# Shaping a minibinder for a SnoaL-like domain

The target is a SnoaL-like domain-containing protein from Hyphomicrobiales.

Target sequence: MRRGGCAANIAVVRRLFEAIETRGDPKDFAARWAAYVEMYDPDVVIHEAFGLPCGGDYSGDDAVARHAQAFNAAWQGLQSINDRSLEPRFLADGDHVIVLWRQKGTSADGEVFDMPAVSVYQMKDGRIIDARMFHFDTAAVIGFLKRASRLVSAES

Starting binder: MAERYTEEELEELAEEHLDEVGASEFFPDPAGMRRLRRIFVRRAKERGVESAKKLIRQIIEALRARR

Predicted structure:
Amino acid sequence: MRRGGCAANIAVVRRLFEAIETRGDPKDFAARWAAYVEMYDPDVVIHEAFGLPCGGDYSGDDAVARHAQAFNAAWQGLQSINDRSLEPRFLADGDHVIVLWRQKGTSADGEVFDMPAVSVYQMKDGRIIDARMFHFDTAAVIGFLKRASRLVSAES
Amino acid sequence: MAERYTEEELEELAEEHLDEVGASEFFPDPAGMRRLRRIFVRRAKERGVESAKKLIRQIIEALRARR
Repeated sequence: MRRGGCAANIAVVRRLFEAIETRGDPKDFAARWAAYVEMYDPDVVIHEAFGLPCGGDYSGDDAVARHAQAFNAAWQGLQSINDRSLEPRFLADGDHVIVLWRQKGTSADGEVFDMPAVSVYQMKDGRIIDARMFHFDTAAVIGFLKRASRLVSAES
Repeated sequence: MAERYTEEELEELAEEHLDEVGASEFFPDPAGMRRLRRIFVRRAKERGVESAKKLIRQIIEALRARR
């Protein structure tokens, strides 16, 4: 009898979001990174909102690493521990999991950013084969990142 | 034809590669090293040993870059 369906798929994506949120011991970063990488199918395509500095489609053997590197570069220094509570809620239908969550950041001058976001994950054999991220207002995300980047250049 | 490896051969190749890249520096807990071996073997079965080596190098290089 085949196991799985929506509950199993939600469990995988919940673990993904737990890995994204830095709630554990800081010394566990390597284990969390390895676990994060393991959650993706080798044929995965990651679709980050196009207009962002980290925007675009990521495919190929290094898609997960390239996307994570680009995201980290775009959000460097802007996500304190309080900004990493993403508040995810999970819905599933068929081989898809939809996550309602919040993209958060805090700039060097104290501007607080908090934007509703939706991620859509297609699952295959317990791994993510397609990931697509949406923001309620991508222009606002772009604006925040540009303002925050100028502060880093001016201060450093 | 692509070469085939037994499960035992893939585990040996994984251990050799993890030693070559110095993976134990970042994973002092045996559970972490077991996960890396599993990642290697799974990718090697799906895409071949060279793809598995590339994936492991990418994992380790990302960890080195954070130092």

All structures and binding effects described here come from computational prediction, not from laboratory measurement.

## Helix 2 and the target's charged surface

The first design makes three swaps in the binder: p.Phe26Val, p.Arg35Lys and p.Leu36Phe. Predicted binding is far weaker than for the starting binder, and the model finds no reliable bound arrangement. Binder Arg35 originally lies against target Ala34 and Ala35 and forms a salt bridge with target Glu38, while binder Phe26 and Leu36 only graze the surface. Lysine keeps the charge but has less reach, though the other swaps could equally disturb the binder's own packing.

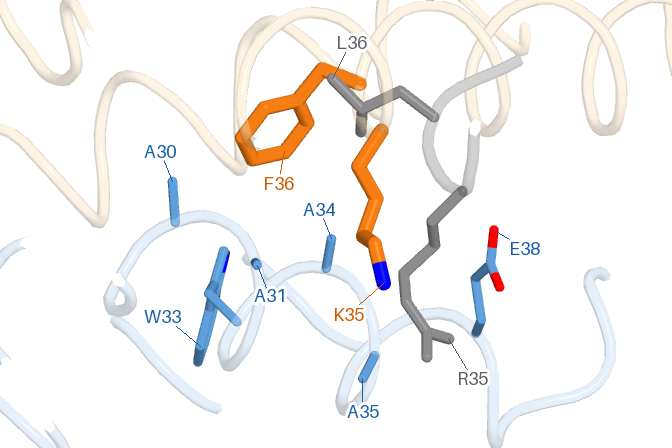
Swaps p.Arg35Lys and p.Leu36Phe near target Ala34, Ala35 and Glu38, with old side chains gray, new ones orange and target residues blue. Throughout, dashed lines are the polar contacts of just the one model drawn; a bond that most other predictions lack is treated as absent in the text.

Made again from the starting binder, p.Arg43Ser, p.Glu46Trp and p.Ile59Val are predicted to be severely damaging. Binder Arg43 and Glu46 both rest on target Pro42, with Glu46 also pairing with target Arg127, and binder Ile59 touches target Val37. The variant cannot be placed with confidence, perhaps because it gives up a charge pair while shortening other contacting side chains.

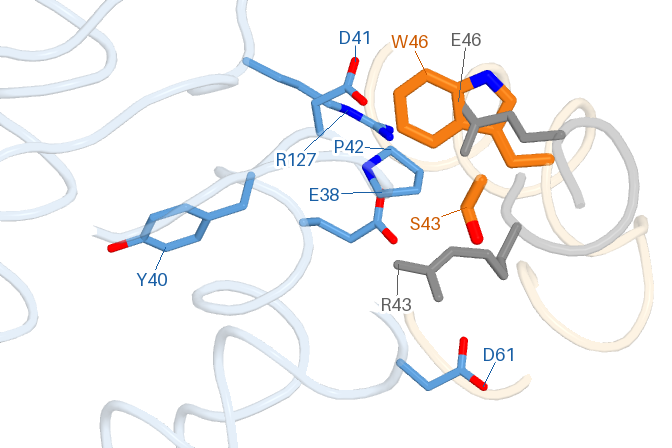
Swaps p.Glu46Trp and p.Arg43Ser beside target Pro42, Asp61 and Arg127.

With p.Glu46Tyr and p.Arg66Ile, the modelled interface deteriorates sharply, leaving no dependable complex. Tyrosine cannot supply the negative charge that suits target Arg127, and isoleucine may be too short to reach target Phe29 as binder Arg66 does. Either loss could be responsible.

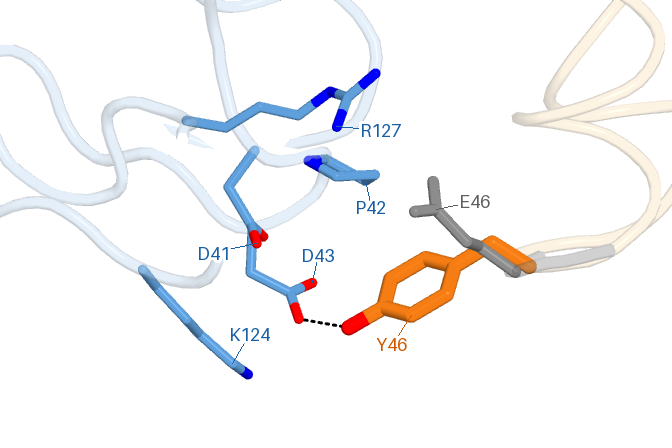
The p.Glu46Tyr swap with target Pro42, Asp43 and Arg127.

The design carrying p.Gly32Asp, p.Arg35Gln and p.Arg47His is much less likely to bind, by the model. Binder Gly32 has no lasting target contact, but Arg35 pairs with target Glu38, and Arg47 with target Asp43 and Asp61. Removing those positive charges while adding a negative one plausibly works against this acidic surface, although the variant's placement is too uncertain to confirm it.

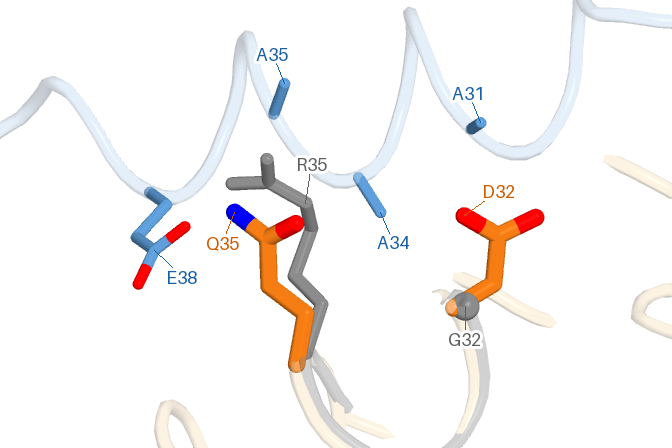
Swaps p.Arg35Gln and p.Gly32Asp, overlaid on the earlier pose, near target Ala34, Ala35 and Glu38.

## Around the target's aromatic and alanine patch

Combining p.Glu46Trp with p.Leu63Val makes predicted binding much weaker, with no convincing docked position. Binder Leu63, on helix 3, sits against target Phe29, Ala30 and Trp33. Valine is shorter and less comfortable in a helix, so it may cover that hydrophobic patch poorly. However, the acidic partner of target Arg127 disappears at the same time.

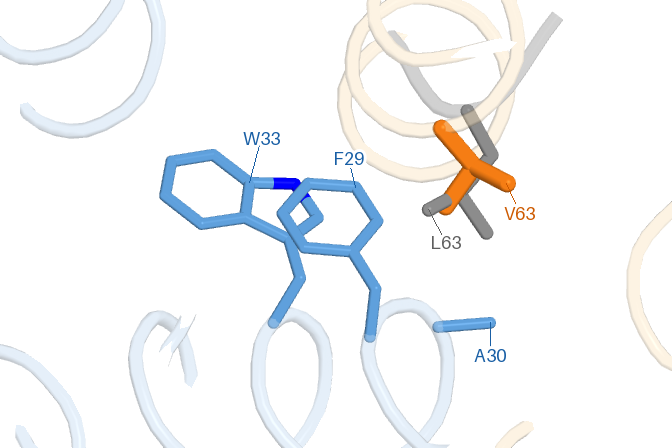
The p.Leu63Val swap facing target Phe29, Ala30 and Trp33.

Next come p.Arg38Leu, p.Leu55Tyr and p.Ile59Phe, which together are predicted to be highly damaging. In the starting binder, Arg38 forms a salt bridge with target Glu38, while Leu55 and Ile59 lean on target Val37. Aromatic rings may be too bulky there, and leucine cannot keep the charge pair. The model gives no trustworthy complex to separate these explanations.

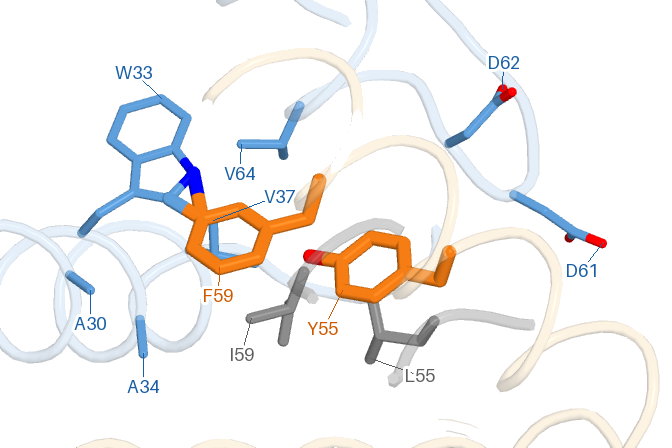
Swaps p.Ile59Phe and p.Leu55Tyr around target Trp33, Val37 and Asp61.

After p.Phe27Trp, p.Arg42Asn and p.Glu46Leu, the modelled interface deteriorates badly and the binder has no settled position. Binder Phe27 lies over target Ala30 and Ala34, where a larger ring may fit poorly. Replacing binder Arg42 removes a like charge near target Arg127, which might help alone, but the attraction from binder Glu46 goes too.

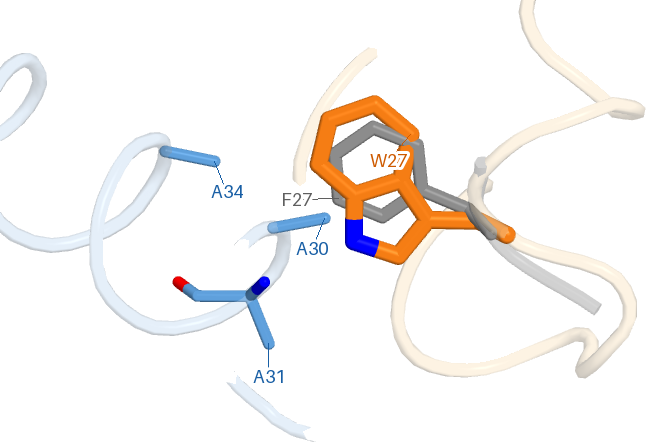
The p.Phe27Trp swap, superimposed on the earlier pose, by target Ala30, Ala31 and Ala34.

The swaps p.Gln58Asn, p.Ile60Val and p.Ala62Ser make predicted binding stronger, and this design becomes the running best. Binder Asn58 touches target Asp62 just as glutamine does, Ser62 keeps alanine's contact with target Trp33, and position 60 has no steady target contact in either form. These unchanged contacts do not explain the gain, and no single swap can be credited. All three carry forward.

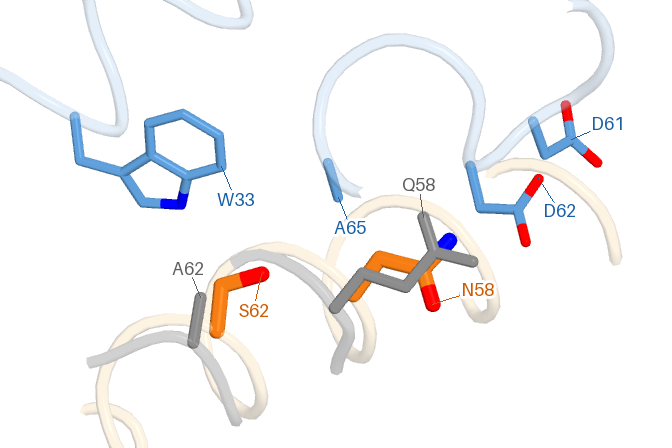
Swaps p.Gln58Asn and p.Ala62Ser alongside target Trp33, Asp61 and Asp62.

On that background, p.Arg47Leu, p.Leu55Ala and p.Ile59Val give a design that the model finds far less likely to bind and cannot dock reliably. Leucine cannot replace the salt bridge from binder Arg47 to target Asp43. Binder Leu55 only brushes the target in the running best, but trimming it along with Ile59 may leave target Val37 poorly covered.

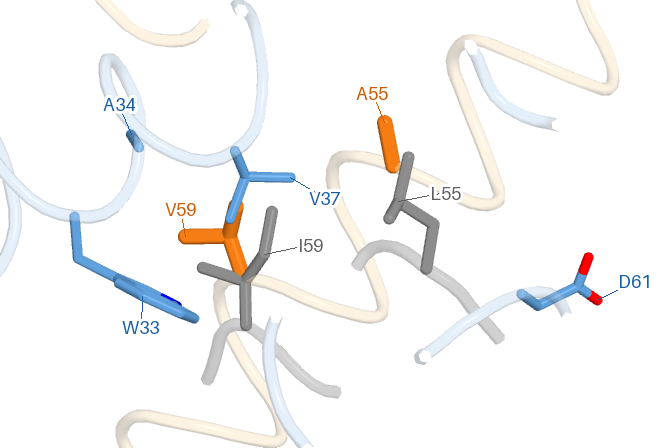
Swaps p.Ile59Val and p.Leu55Ala near target Trp33, Val37 and Asp61.

With p.Asp19Arg, p.Arg47Lys and p.Leu63Ala, predicted binding is weaker than for the running best. Binder position 19 still makes no steady contact, and Lys47 preserves the contacts with target Pro42 and Asp43. Binder Ala63, however, reaches only target Ala30 and loses Phe29 and Trp33, making it the likeliest cause.

Elsewhere, binder Ile59 gains packing against target Trp33 and Ala34 but loses its backbone hydrogen bond to Trp33. Binder Arg43 and Asn58 also let go of target Asp61 and Asp62, respectively.

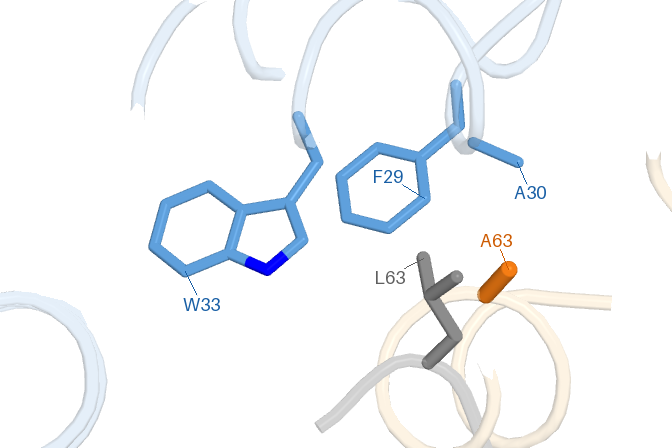
The p.Leu63Ala swap opposite target Phe29, Ala30 and Trp33.

## The target's acidic loops

Introducing p.Lys45Asp, p.Arg47Lys and p.Arg67Gln improves the modelled interface, giving a new running best with all three swaps. Like arginine, binder Lys47 rests on target Pro42 and pairs with target Asp43, while binder positions 45 and 67 have no persistent target contact before or after. The contacts leave the gain unexplained, but the result suggests that lysine is not the problem in the previous design.

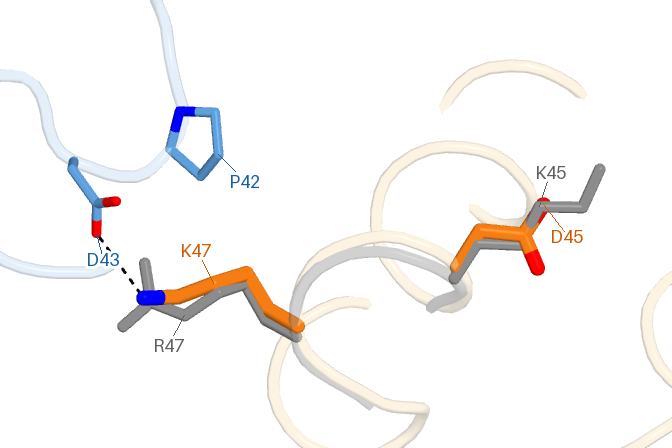
Swaps p.Arg47Lys and p.Lys45Asp shown with target Pro42 and Asp43.

The set p.Leu36Met, p.Arg43Gly and p.Ser51Glu is predicted to be very damaging, and no clear binding mode remains. In the running best, target Asp61 takes a salt bridge from binder Arg43 and a hydrogen bond from binder Ser51. Glycine removes the former and may loosen the helix, while glutamate would put one acid beside another. Binder Leu36 only skims target Ala34, so it seems a lesser suspect.

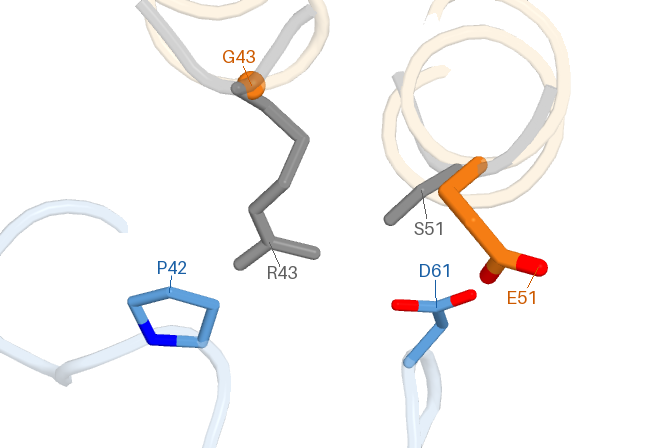
Swaps p.Arg43Gly and p.Ser51Glu, laid over the earlier pose, at target Pro42 and Asp61.

A design with p.Asp19Arg and p.Lys54Arg is more likely to bind, by the model, and takes over as the running best. Binder Lys54 simply touches target Asp61, whereas Arg54 also forms a salt bridge with it. Arginine's longer reach and broad charged end probably suit that carboxylate. Binder Arg19 has no steady target contact, though an indirect contribution cannot be excluded.

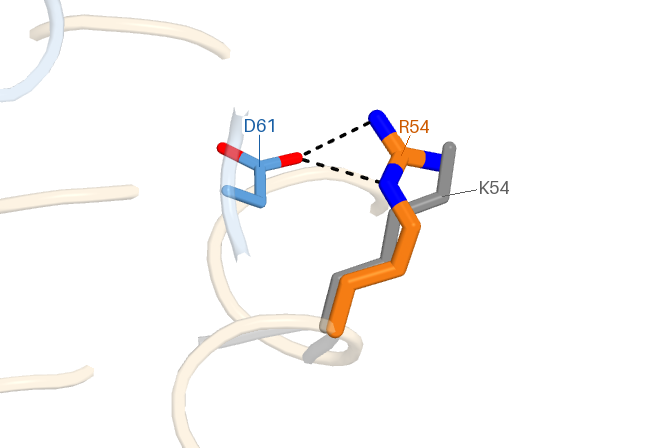
The p.Lys54Arg swap next to target Asp61.

## Along the target helix and its margins

Applying p.Phe27Leu, p.Lys47Arg and p.Leu63Ile makes predicted binding far weaker, with no credible complex. Arginine at binder position 47 is compatible with the interface in earlier designs, so suspicion falls on the hydrophobic swaps. Leucine lacks the flat ring that binder Phe27 lays over target Ala30 and Ala34. Isoleucine branches closer to the backbone than binder Leu63 and may fit less well against target Phe29 and Trp33.

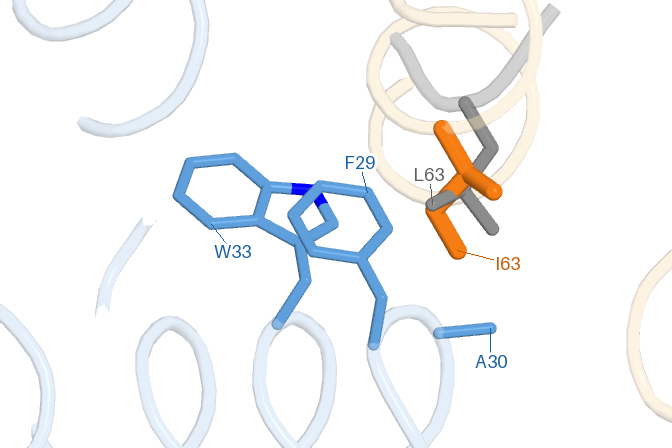
The p.Leu63Ile swap among target Phe29, Ala30 and Trp33.

Under p.Arg35Leu and p.Arg66Met, the modelled interface deteriorates. Binder Leu35 touches target Ala31, giving up arginine's packing on target Ala34 and Ala35 and its salt bridge with target Glu38. Binder Met66 keeps target Phe29 and adds Trp33, binder Ile39 and Ile59 pick up target Ala34, and binder Arg42 now pairs with target Glu38. These additions apparently fail to offset losing Arg35, although neither swap is tested alone.

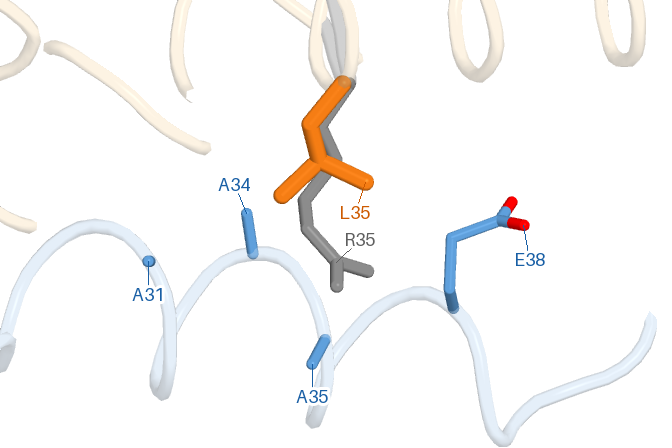
The p.Arg35Leu swap beside target Ala31, Ala34, Ala35 and Glu38.

Together, p.Phe27Met, p.Leu55Gln and p.Asn58Gln are predicted to be strongly damaging, and the binder's placement becomes uncertain. In the running best, binder Asn58 hydrogen-bonds to the backbone of target Asp61 and touches Asp62, a geometry that the longer glutamine may miss. Yet the starting binder docks with Gln58, so losing the Phe27 ring or making the lightly contacting Leu55 polar may matter more.

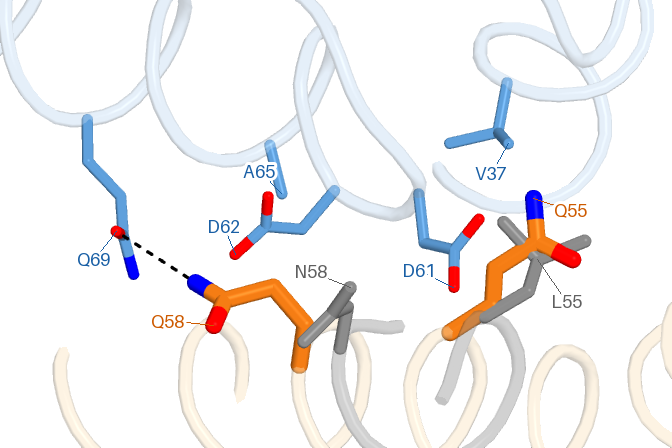
Swaps p.Asn58Gln and p.Leu55Gln near target Val37, Asp61 and Asp62.

## The whole interface

The best design overall carries p.Asp19Arg, p.Lys45Asp, p.Arg47Lys, p.Lys54Arg, p.Gln58Asn, p.Ile60Val, p.Ala62Ser and p.Arg67Gln. Its predicted binding is far stronger than the starting binder's, and its interface is modelled with confidence.

Final binder: MAERYTEEELEELAEEHLREVGASEFFPDPAGMRRLRRIFVRRADEKGVESAKRLIRNIVESLRARQ

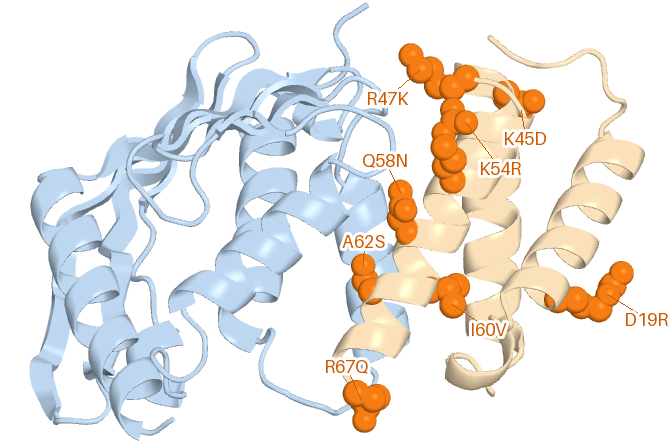
The final complex, with the target pale blue, the binder pale orange and side chains that differ from the start as orange spheres.

The predictions favor a binder that pairs a closely fitted hydrophobic patch with complementary charges. On the hydrophobic side, that means phenylalanine at binder position 27 over target Ala30 and Ala34, isoleucine at 59 against target Val37, and leucine at 63 across target Phe29, Ala30 and Trp33. The binder's small Ser62 and long Arg66 border this patch.

On the polar side, the model prefers long basic side chains facing the target's acids: binder Arg35 for target Glu38, lysine or arginine at 47 for target Asp43, and Arg43 and Arg54 for target Asp61. Short hydrogen-bonding residues, binder Ser51 and Asn58, also engage target Asp61, while binder Glu46 answers the positive charge of target Arg127.

The predictions disfavor designs that remove these charge pairs, put an acid next to target Asp61, or reshape binder positions 27, 59 and 63, even conservatively. Because the swaps all come in groups, each single-position preference remains an inference. The designs the model favors keep the hydrophobic anchors and confine their interface changes to modest polar adjustments around them.